User: The target is a pentapeptide repeat-containing protein from Rhodospirillales.

Target sequence: MADADRSVAGIIEAHEAWLRGGGDTGKRGELLRLNMRDMDLRGAALANANIRECDLTGSDLSGSDLRGCSLVSSVMVGVNFTNALLDFTDMTDTDLRGANFTGASLNGVDMWRANLKGAIIDPITLHTILDCREPDESSAYFALTKYQSPA

Starting binder sequence: QKPLTRKEFEELKKKYYGISSDALWVILGIPDEKEREKELEKILDDNEEELGGDRERMRIFMDQVVRMIFH

Co-folded model of the target and the binder:
């Protein structure tokens, strides 16, 4: 765990330098098949990193910037994504069971074949991800929907 | 049965956008599995004329989304 954390931390540090330097310094994060369980990644600057097939179970990514990341095939059970920026993130084939998306920004996210059982995610946001129109009074099923009464 | 490929999934969603959107709003709001299955069958029956030969493919579509959320 500690050795894996140092390896991951080094990659993330280089990625953060890459973001600050516009590509002139550091190195874009390429994390593949790494153990990233139970890590403190609060506020991490990870925009556009590749984090594929990694195990992030139980990690805290609250307030992080993951916009444009690839998280493909990663395990993210119980990850804290509260207030994270996840716009345009590729989350295809991920395990997101119990992940907390409260306050997260998820515009344009790709969750094809993601597992969201037990995830905390706003229902309107979930339907936006599925690219579904909101029902209105003209919909035959409007009376059955539970989340769409305007305040 | 065989899940839809991503291309098939997106084509079916687009072809029946109203039905799929309405069904998802209803089905994803029902936590009980047996109640979801009953309501899904009702939705498919109500739209059988428009769905035609695609009725079973629409069921597979809905099952894939349900599996993502409730699996």
């Amino acid at each position: 765990m500690a050795d894996a954390d140092r390896s991951v931390a080094g990659i993330i540090e280089a990625h953060e330098a890459w973001l600050r330097g516009g590509g002139d310094t550091g190195k874009r994060g390429e994390l593949l098949r790494l153990n990233m369980r139970d890590m403190d990644l609060r506020g991490a600057a990870l925009a556009n990193a590749n984090i594929r097939e990694c195990d992030l179970t139980g990690s805290d990514l609250s307030g992080s910037d993951l916009r444009g990341c690839s998280l493909v095939s990663s395990v993210m059970v119980g990850v804290n994504f509260t207030n994270a920026l996840l716009d345009f993130t590729d989350m295809t084939d991920t395990d997101l069971r119990g992940a907390n998306f409260t306050g997260a920004s998820l515009n344009g996210v790709d969750m094809w074949r993601a597992n969201l059982k037990g995830a905390i995610i706003d229902p309107i946001t979930l339907h936006t991800i599925l690219d579904c129109r909101e029902p209105d009074e003209s919909s035959a099923y409007f009376a059955l929907t539970k989340y769409q009464s305007p305040a | 049965q065989k899940p839809l490929t991503r291309k098939e999934f997106e084509e079916l969603k687009k072809k029946y956008y109203g039905i799929s959107s309405d069904a998802l709003w209803v089905i994803l709001g029902i936590p009980d599995e047996k109640e979801r299955e009953k309501e899904l069958e009702k939705i498919l029956d109500d739209n059988e004329e428009e769905l035609g030969g695609d009725r079973e493919r629409m069921r597979i579509f809905m099952d894939q989304v349900v599996r993502m959320i409730f699996h």

Advisor: All structures and outcomes discussed here are computed predictions, and none comes from a binding experiment.

User: What happens with F9L, D46E and I69M together? The binder's F9 rests on target W112, D46 grazes target Y141, and I69 packs against target L116 and L126.

Advisor: The modelled interaction gets much weaker, and no reliable binding pose emerges. Reshaping two hydrophobic contacts at once may be too disruptive, but no single mutation can be blamed.

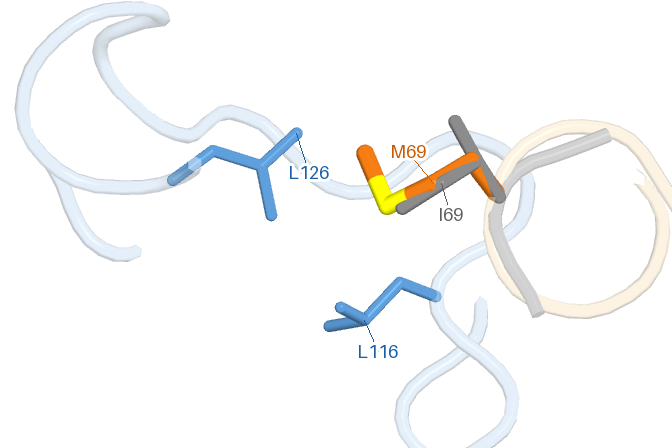
I69M overlaid on the parent's pose near target L116 and L126, with the old side chain gray, the new one orange and target residues blue. These views use one predicted model apiece and draw its polar contacts as dashes; some don't hold up in repeat predictions, and the text doesn't count them.

User: What about I69V alone, at that contact with target L116 and L126?

Advisor: The predicted effect is roughly neutral. Valine, one carbon shorter, only brushes target L116, K117 and L126, a looser fit that this background seems to tolerate. The parent sequence stays the same.

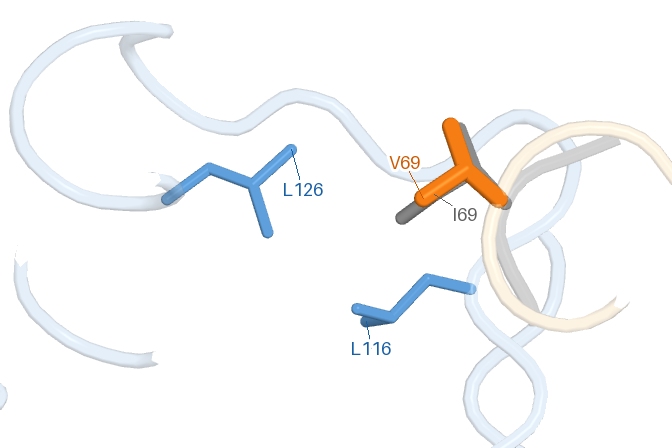
I69V beside target L116 and L126.

User: Suppose F9L is combined with L28I and I69E. F9 lies on target W112, L28 on H127, and I69 on L116 and L126.

Advisor: The modelled interface deteriorates sharply, leaving no dependable pose. Placing a charged glutamate against two leucines is a plausible cost, though either of the other mutations could contribute.

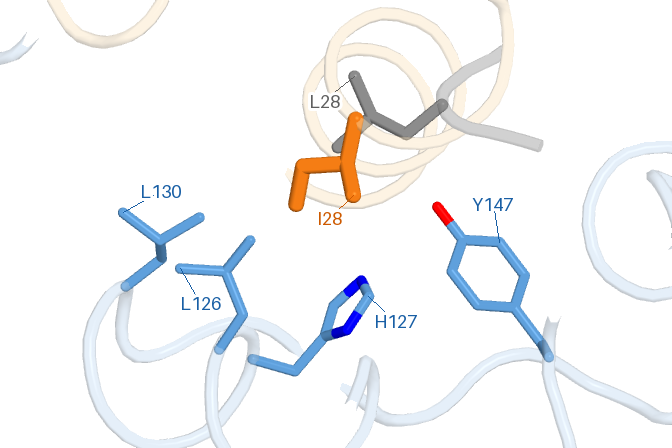
L28I with target L126, H127, L130 and Y147.

User: How does L4F fare? L4 sits in a binder loop and only skims target W112.

Advisor: The predicted effect is negative. Phenylalanine still only skims W112, so the ring finds no real stacking partner. Elsewhere, binder Y17 gains a hydrogen bond to the backbone of target D131. These contacts do not explain the decline.

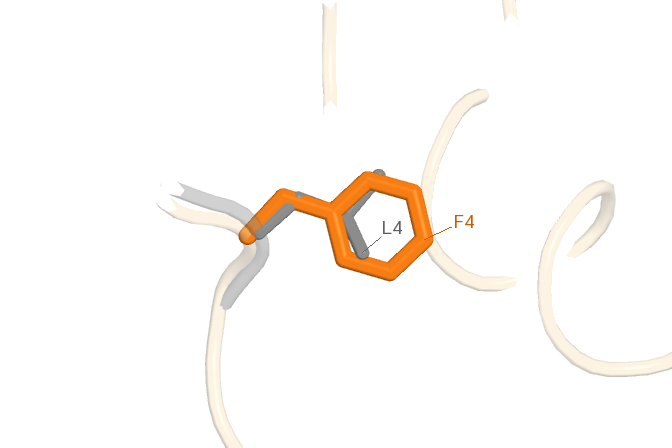
L4F, with no target residue near enough to be drawn.

User: Take R6F, S21W and N47W. R6 forms a salt bridge with target D110 and leans on W112. S21 sits against target C132 and R133, hydrogen-bonding to the R133 backbone, and N47 hydrogen-bonds to target Y141.

Advisor: This design's modelled interaction is far weaker, with no trustworthy placement on the target. Large aromatic groups replace polar side chains, so both lost polar bonds and crowding are possible causes.

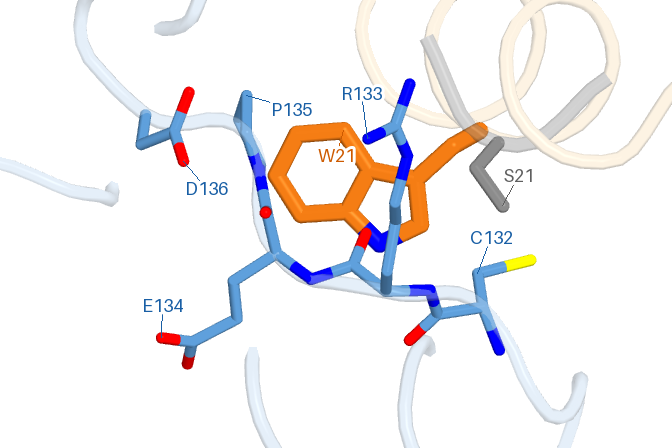
S21W overlaid on the parent's pose, with target C132, R133, E134, P135 and D136.

User: What does D46P do? D46, in the binder's third helix, has only a glancing contact with target Y141.

Advisor: It has a strongly negative predicted effect, and the pose becomes uncertain. Proline lacks the backbone hydrogen that helical bonding needs, so the damage probably comes from distorting the binder itself.

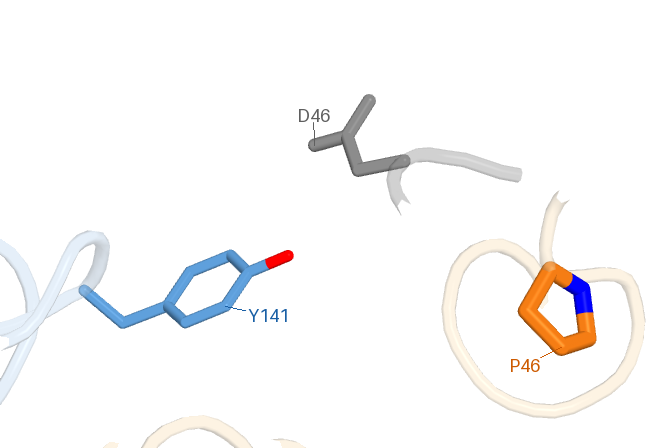
D46P overlaid on the parent's pose near target Y141.

User: Consider F9S, K13V and W25H. F9 covers target W112, and K13 hydrogen-bonds to the backbone of target L130. W25 contacts target H127, E134, P135 and T145 and hydrogen-bonds to the R133 backbone.

Advisor: The modelled interface deteriorates badly, and no convincing pose remains. Two large rings give way to smaller, more polar groups, and valine has no side-chain hydrogen-bond donor. Any of these losses could matter.

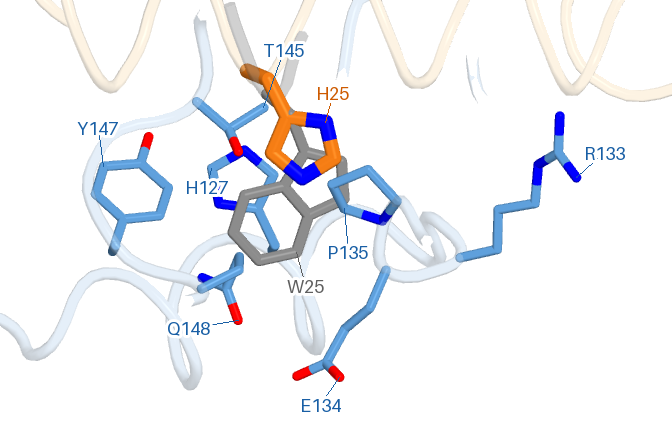
W25H overlaid on the parent's pose, with target residues including H127, R133, E134 and P135.

User: And S21F by itself? The serine lies against target C132 and R133 and bonds to the R133 backbone.

Advisor: The modelled interaction becomes much weaker, without a well-defined pose. Phenylalanine has no hydroxyl and is probably too large for a spot so near the target's backbone.

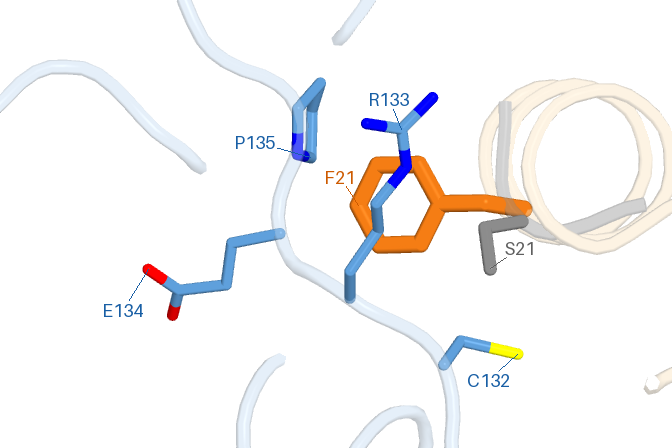
S21F overlaid on the parent's pose, with target C132, R133, E134 and P135.

User: How does S21W alone compare, replacing the same serine beside target C132 and R133?

Advisor: Here too the predicted effect is strongly negative and the pose unresolved. Tryptophan can donate a hydrogen bond yet fares like phenylalanine, which points to bulk as the problem. This mutation alone could account for the earlier result with R6F and N47W.

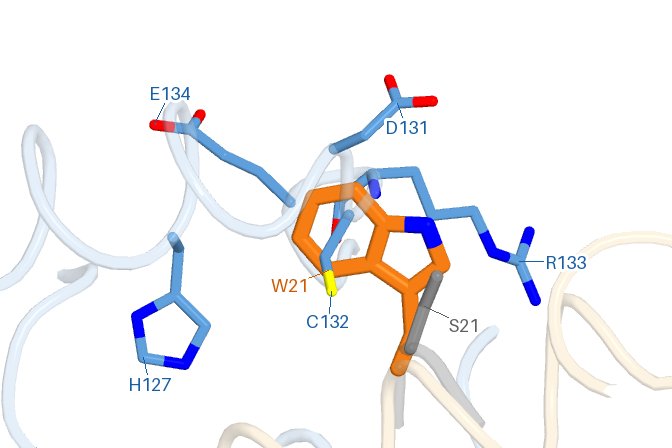
S21W overlaid on the parent's pose, with target H127, D131, C132, R133 and E134.

User: What about M68L? M68, in the binder's fourth helix, packs against target L116, and their backbones share a hydrogen bond.

Advisor: The modelled interface deteriorates. Leucine keeps both interactions and adds packing on target A114, while binder H71 now touches target N115. The contacts therefore offer no clear explanation, though flexible methionine may fit this surface better than branched leucine.

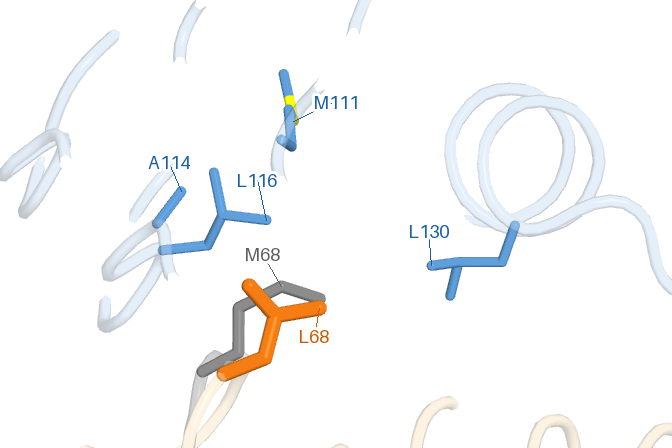
M68L among target M111, A114, L116 and L130.

User: What if L4H replaces the loop leucine that skims target W112?

Advisor: The modelled interaction gets weaker, and the pose is no longer reliable. Since phenylalanine also does worse here, leucine may support the binder's own packing in a way neither ring does.

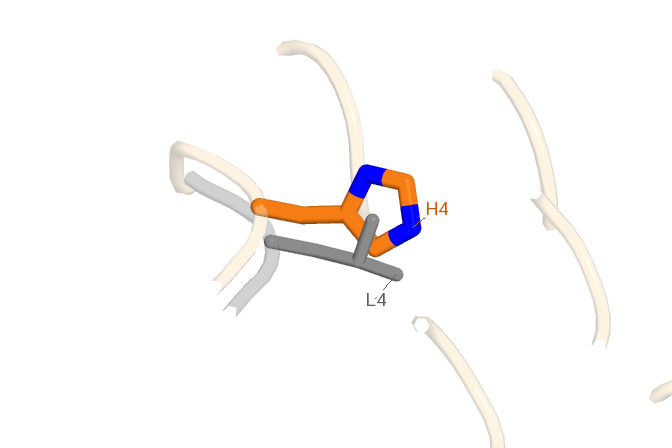
L4H, with no target residue within drawing range.

User: How about I43W? I43, in the binder's third helix, rests against target Y141.

Advisor: The predicted effect is heavily negative, with no credible pose. Tryptophan could in principle stack on tyrosine, but it may be too big for the space here or disturb the binder's helix packing.

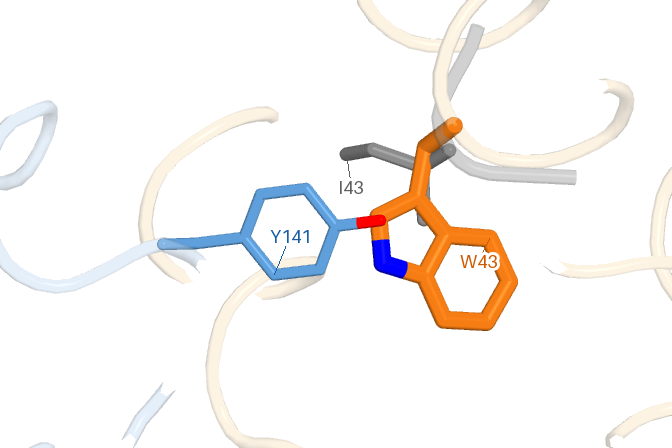
I43W overlaid on the parent's pose next to target Y141.

User: What does Y17R do? Y17, in the binder's second helix, packs against target C132 and R133 and hydrogen-bonds to the R133 backbone.

Advisor: The modelled interface improves greatly, and this design becomes the parent sequence. R17 packs against target R133 despite their like charges. The C132 contact and the hydrogen bond are gone, and binder W25 loses its packing on target E134. Those changes do not explain the gain. Arginines can stack, and acidic target residues such as D131 might offset the repulsion, but that is conjecture.

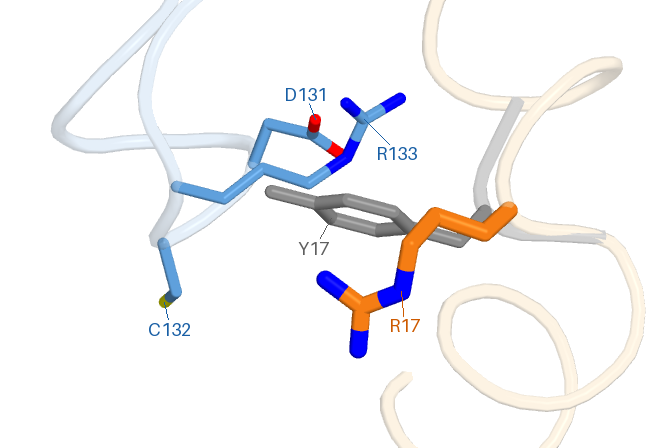
Y17R with target D131, C132 and R133.

User: On that parent, what follows from R6A, D22E and L28E? R6 pairs with target D110 and lies on W112. D22 hydrogen-bonds to target S139 and touches Y141, while L28 packs against target L126 and H127.

Advisor: The modelled interaction gets far weaker, and no firm pose is found. Alanine cannot form the salt bridge, and glutamate at 28 brings charge to a largely nonpolar contact. Both are plausible causes, but neither is isolated.

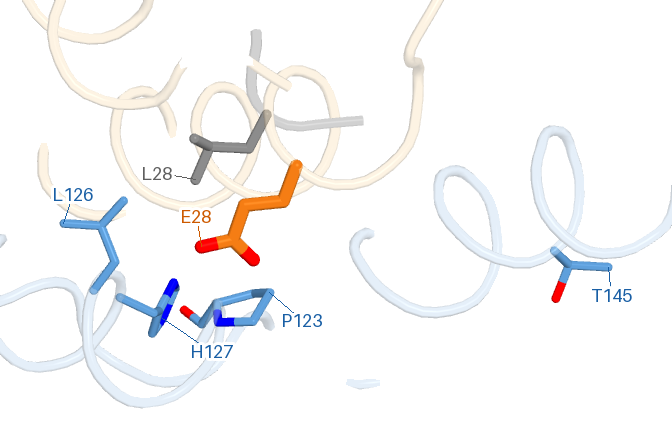
L28E with target P123, L126, H127 and T145.

User: What does I69V do with R17 present? I69 now packs against target L116.

Advisor: This time the predicted effect is negative. Valine makes only light contact with target L116, K117, G118 and L126. Because the same mutation is neutral in the starting design, this parent apparently depends more on isoleucine's reach.

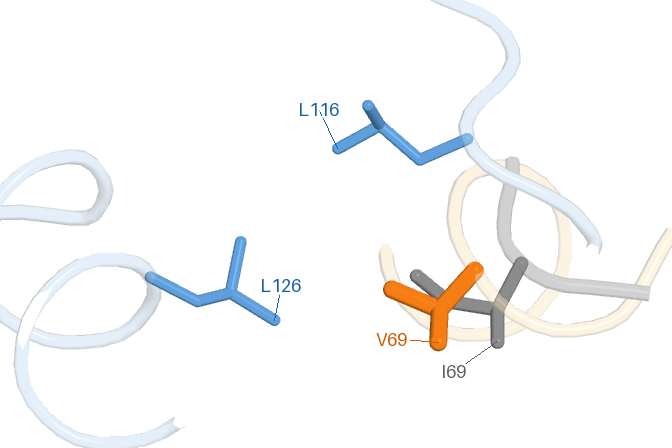
I69V in the R17 background, near target L116 and L126.

User: And F70Y? F70, in the binder's fourth helix, just brushes target K117.

Advisor: The modelled interaction gets stronger, so F70Y joins Y17R in the parent sequence. Tyrosine also just brushes K117, and no new contact accounts for the gain. Its hydroxyl may simply suit a position at the interface's edge.

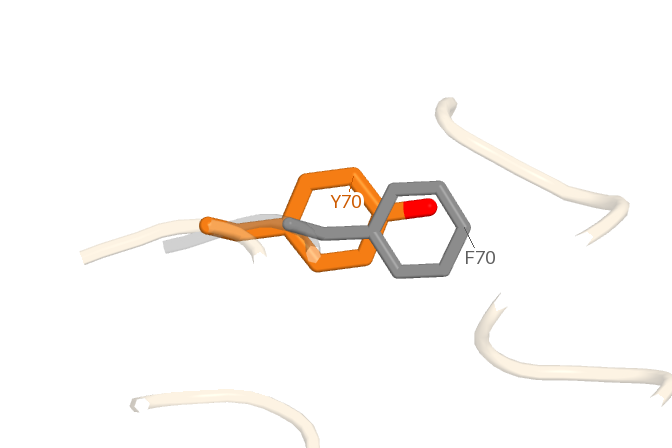
F70Y, with no target residue close enough to appear.

User: With Y70 in place too, how does I69V behave? I69 still rests on target L116.

Advisor: The modelled interface deteriorates severely. Valine again only grazes target L116, K117, G118 and L126, and the binder's second helix changes its contacts too. S21 trades its hydrogen bonds with target H127 for packing on C132 and a bond to the R133 backbone. L24 loses target L130, while R17 gains target D131. This suggests that, in this background, isoleucine helps keep the whole binder seated.

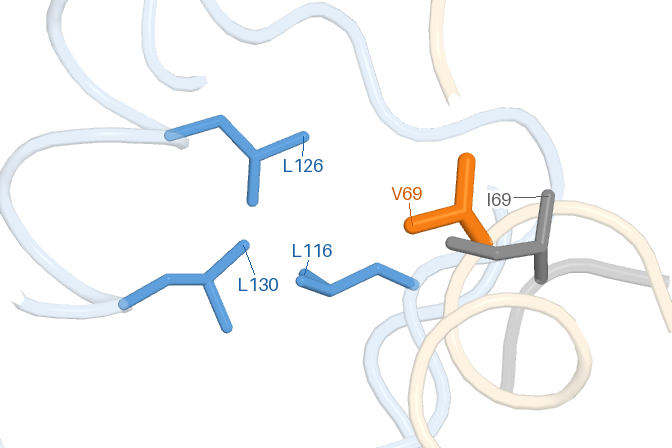
I69V in the R17 and Y70 background, with target L116, L126 and L130.

User: What happens with K14E, W25F and G29F? K14 has no lasting target contact. W25 now packs against target I124, H127 and T145 and hydrogen-bonds to H127, while G29 grazes target Y147.

Advisor: The predicted effect is positive, and all three mutations enter the parent sequence. E14 also has no lasting target contact. F25 keeps only the packing on H127, while F29 reaches target P123 and I124. The smaller ring at 25 may leave room for the new one a helical turn away to cover that nonpolar patch, though the mutations' separate contributions are unknown.

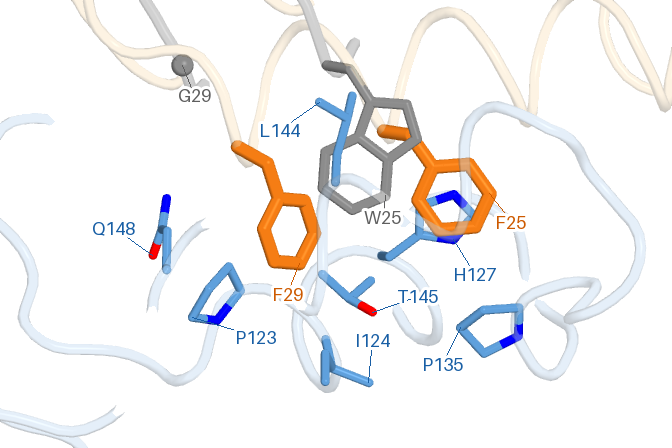
W25F and G29F with target residues including P123, I124, H127 and T145.

User: Which design is best overall?

Advisor: The one carrying K14E, Y17R, W25F, G29F and F70Y. Its modelled interaction is far stronger than the starting design's, and its interface is predicted with confidence.

Final binder sequence: QKPLTRKEFEELKEKYRGISSDALFVILFIPDEKEREKELEKILDDNEEELGGDRERMRIFMDQVVRMIYH

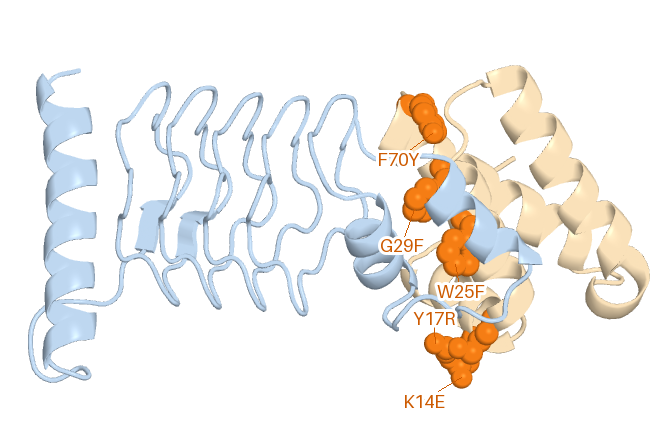
The final complex, with the target pale blue, the binder pale orange and side chains that differ from the start as orange spheres.

User: What does this target want from a binder?

Advisor: The predictions favor hydrophobic coverage of the target helix running from P123 to D131. Binder L24, F25 and L28 gather around its H127, with L24 also reaching L130 and D131, L28 reaching L126, and F29 covering P123 and I124. Binder S21 hydrogen-bonds to H127 through a backbone contact, and K13 bonds to the L130 backbone.

On the neighboring target loops, the favored design pairs binder R6 with D110 and lays both R6 and F9 on W112, although neither position is varied alone. Methionine is preferred to leucine at binder 68, where it packs against target M111, A114, L116 and L130 and bonds backbone to backbone with L116. Isoleucine at 69 adds packing on L116. Arginine at 17, beside target R133, and tyrosine at 70 are also favored, for less clear reasons.

The predictions argue against large rings at binder 21, tryptophan at 43, proline at 46, phenylalanine or histidine at 4, and valine at 69 once R17 is present. Glutamate at 28 or 69 and loss of R6 or F9 also look risky, but that evidence comes only from combined mutations.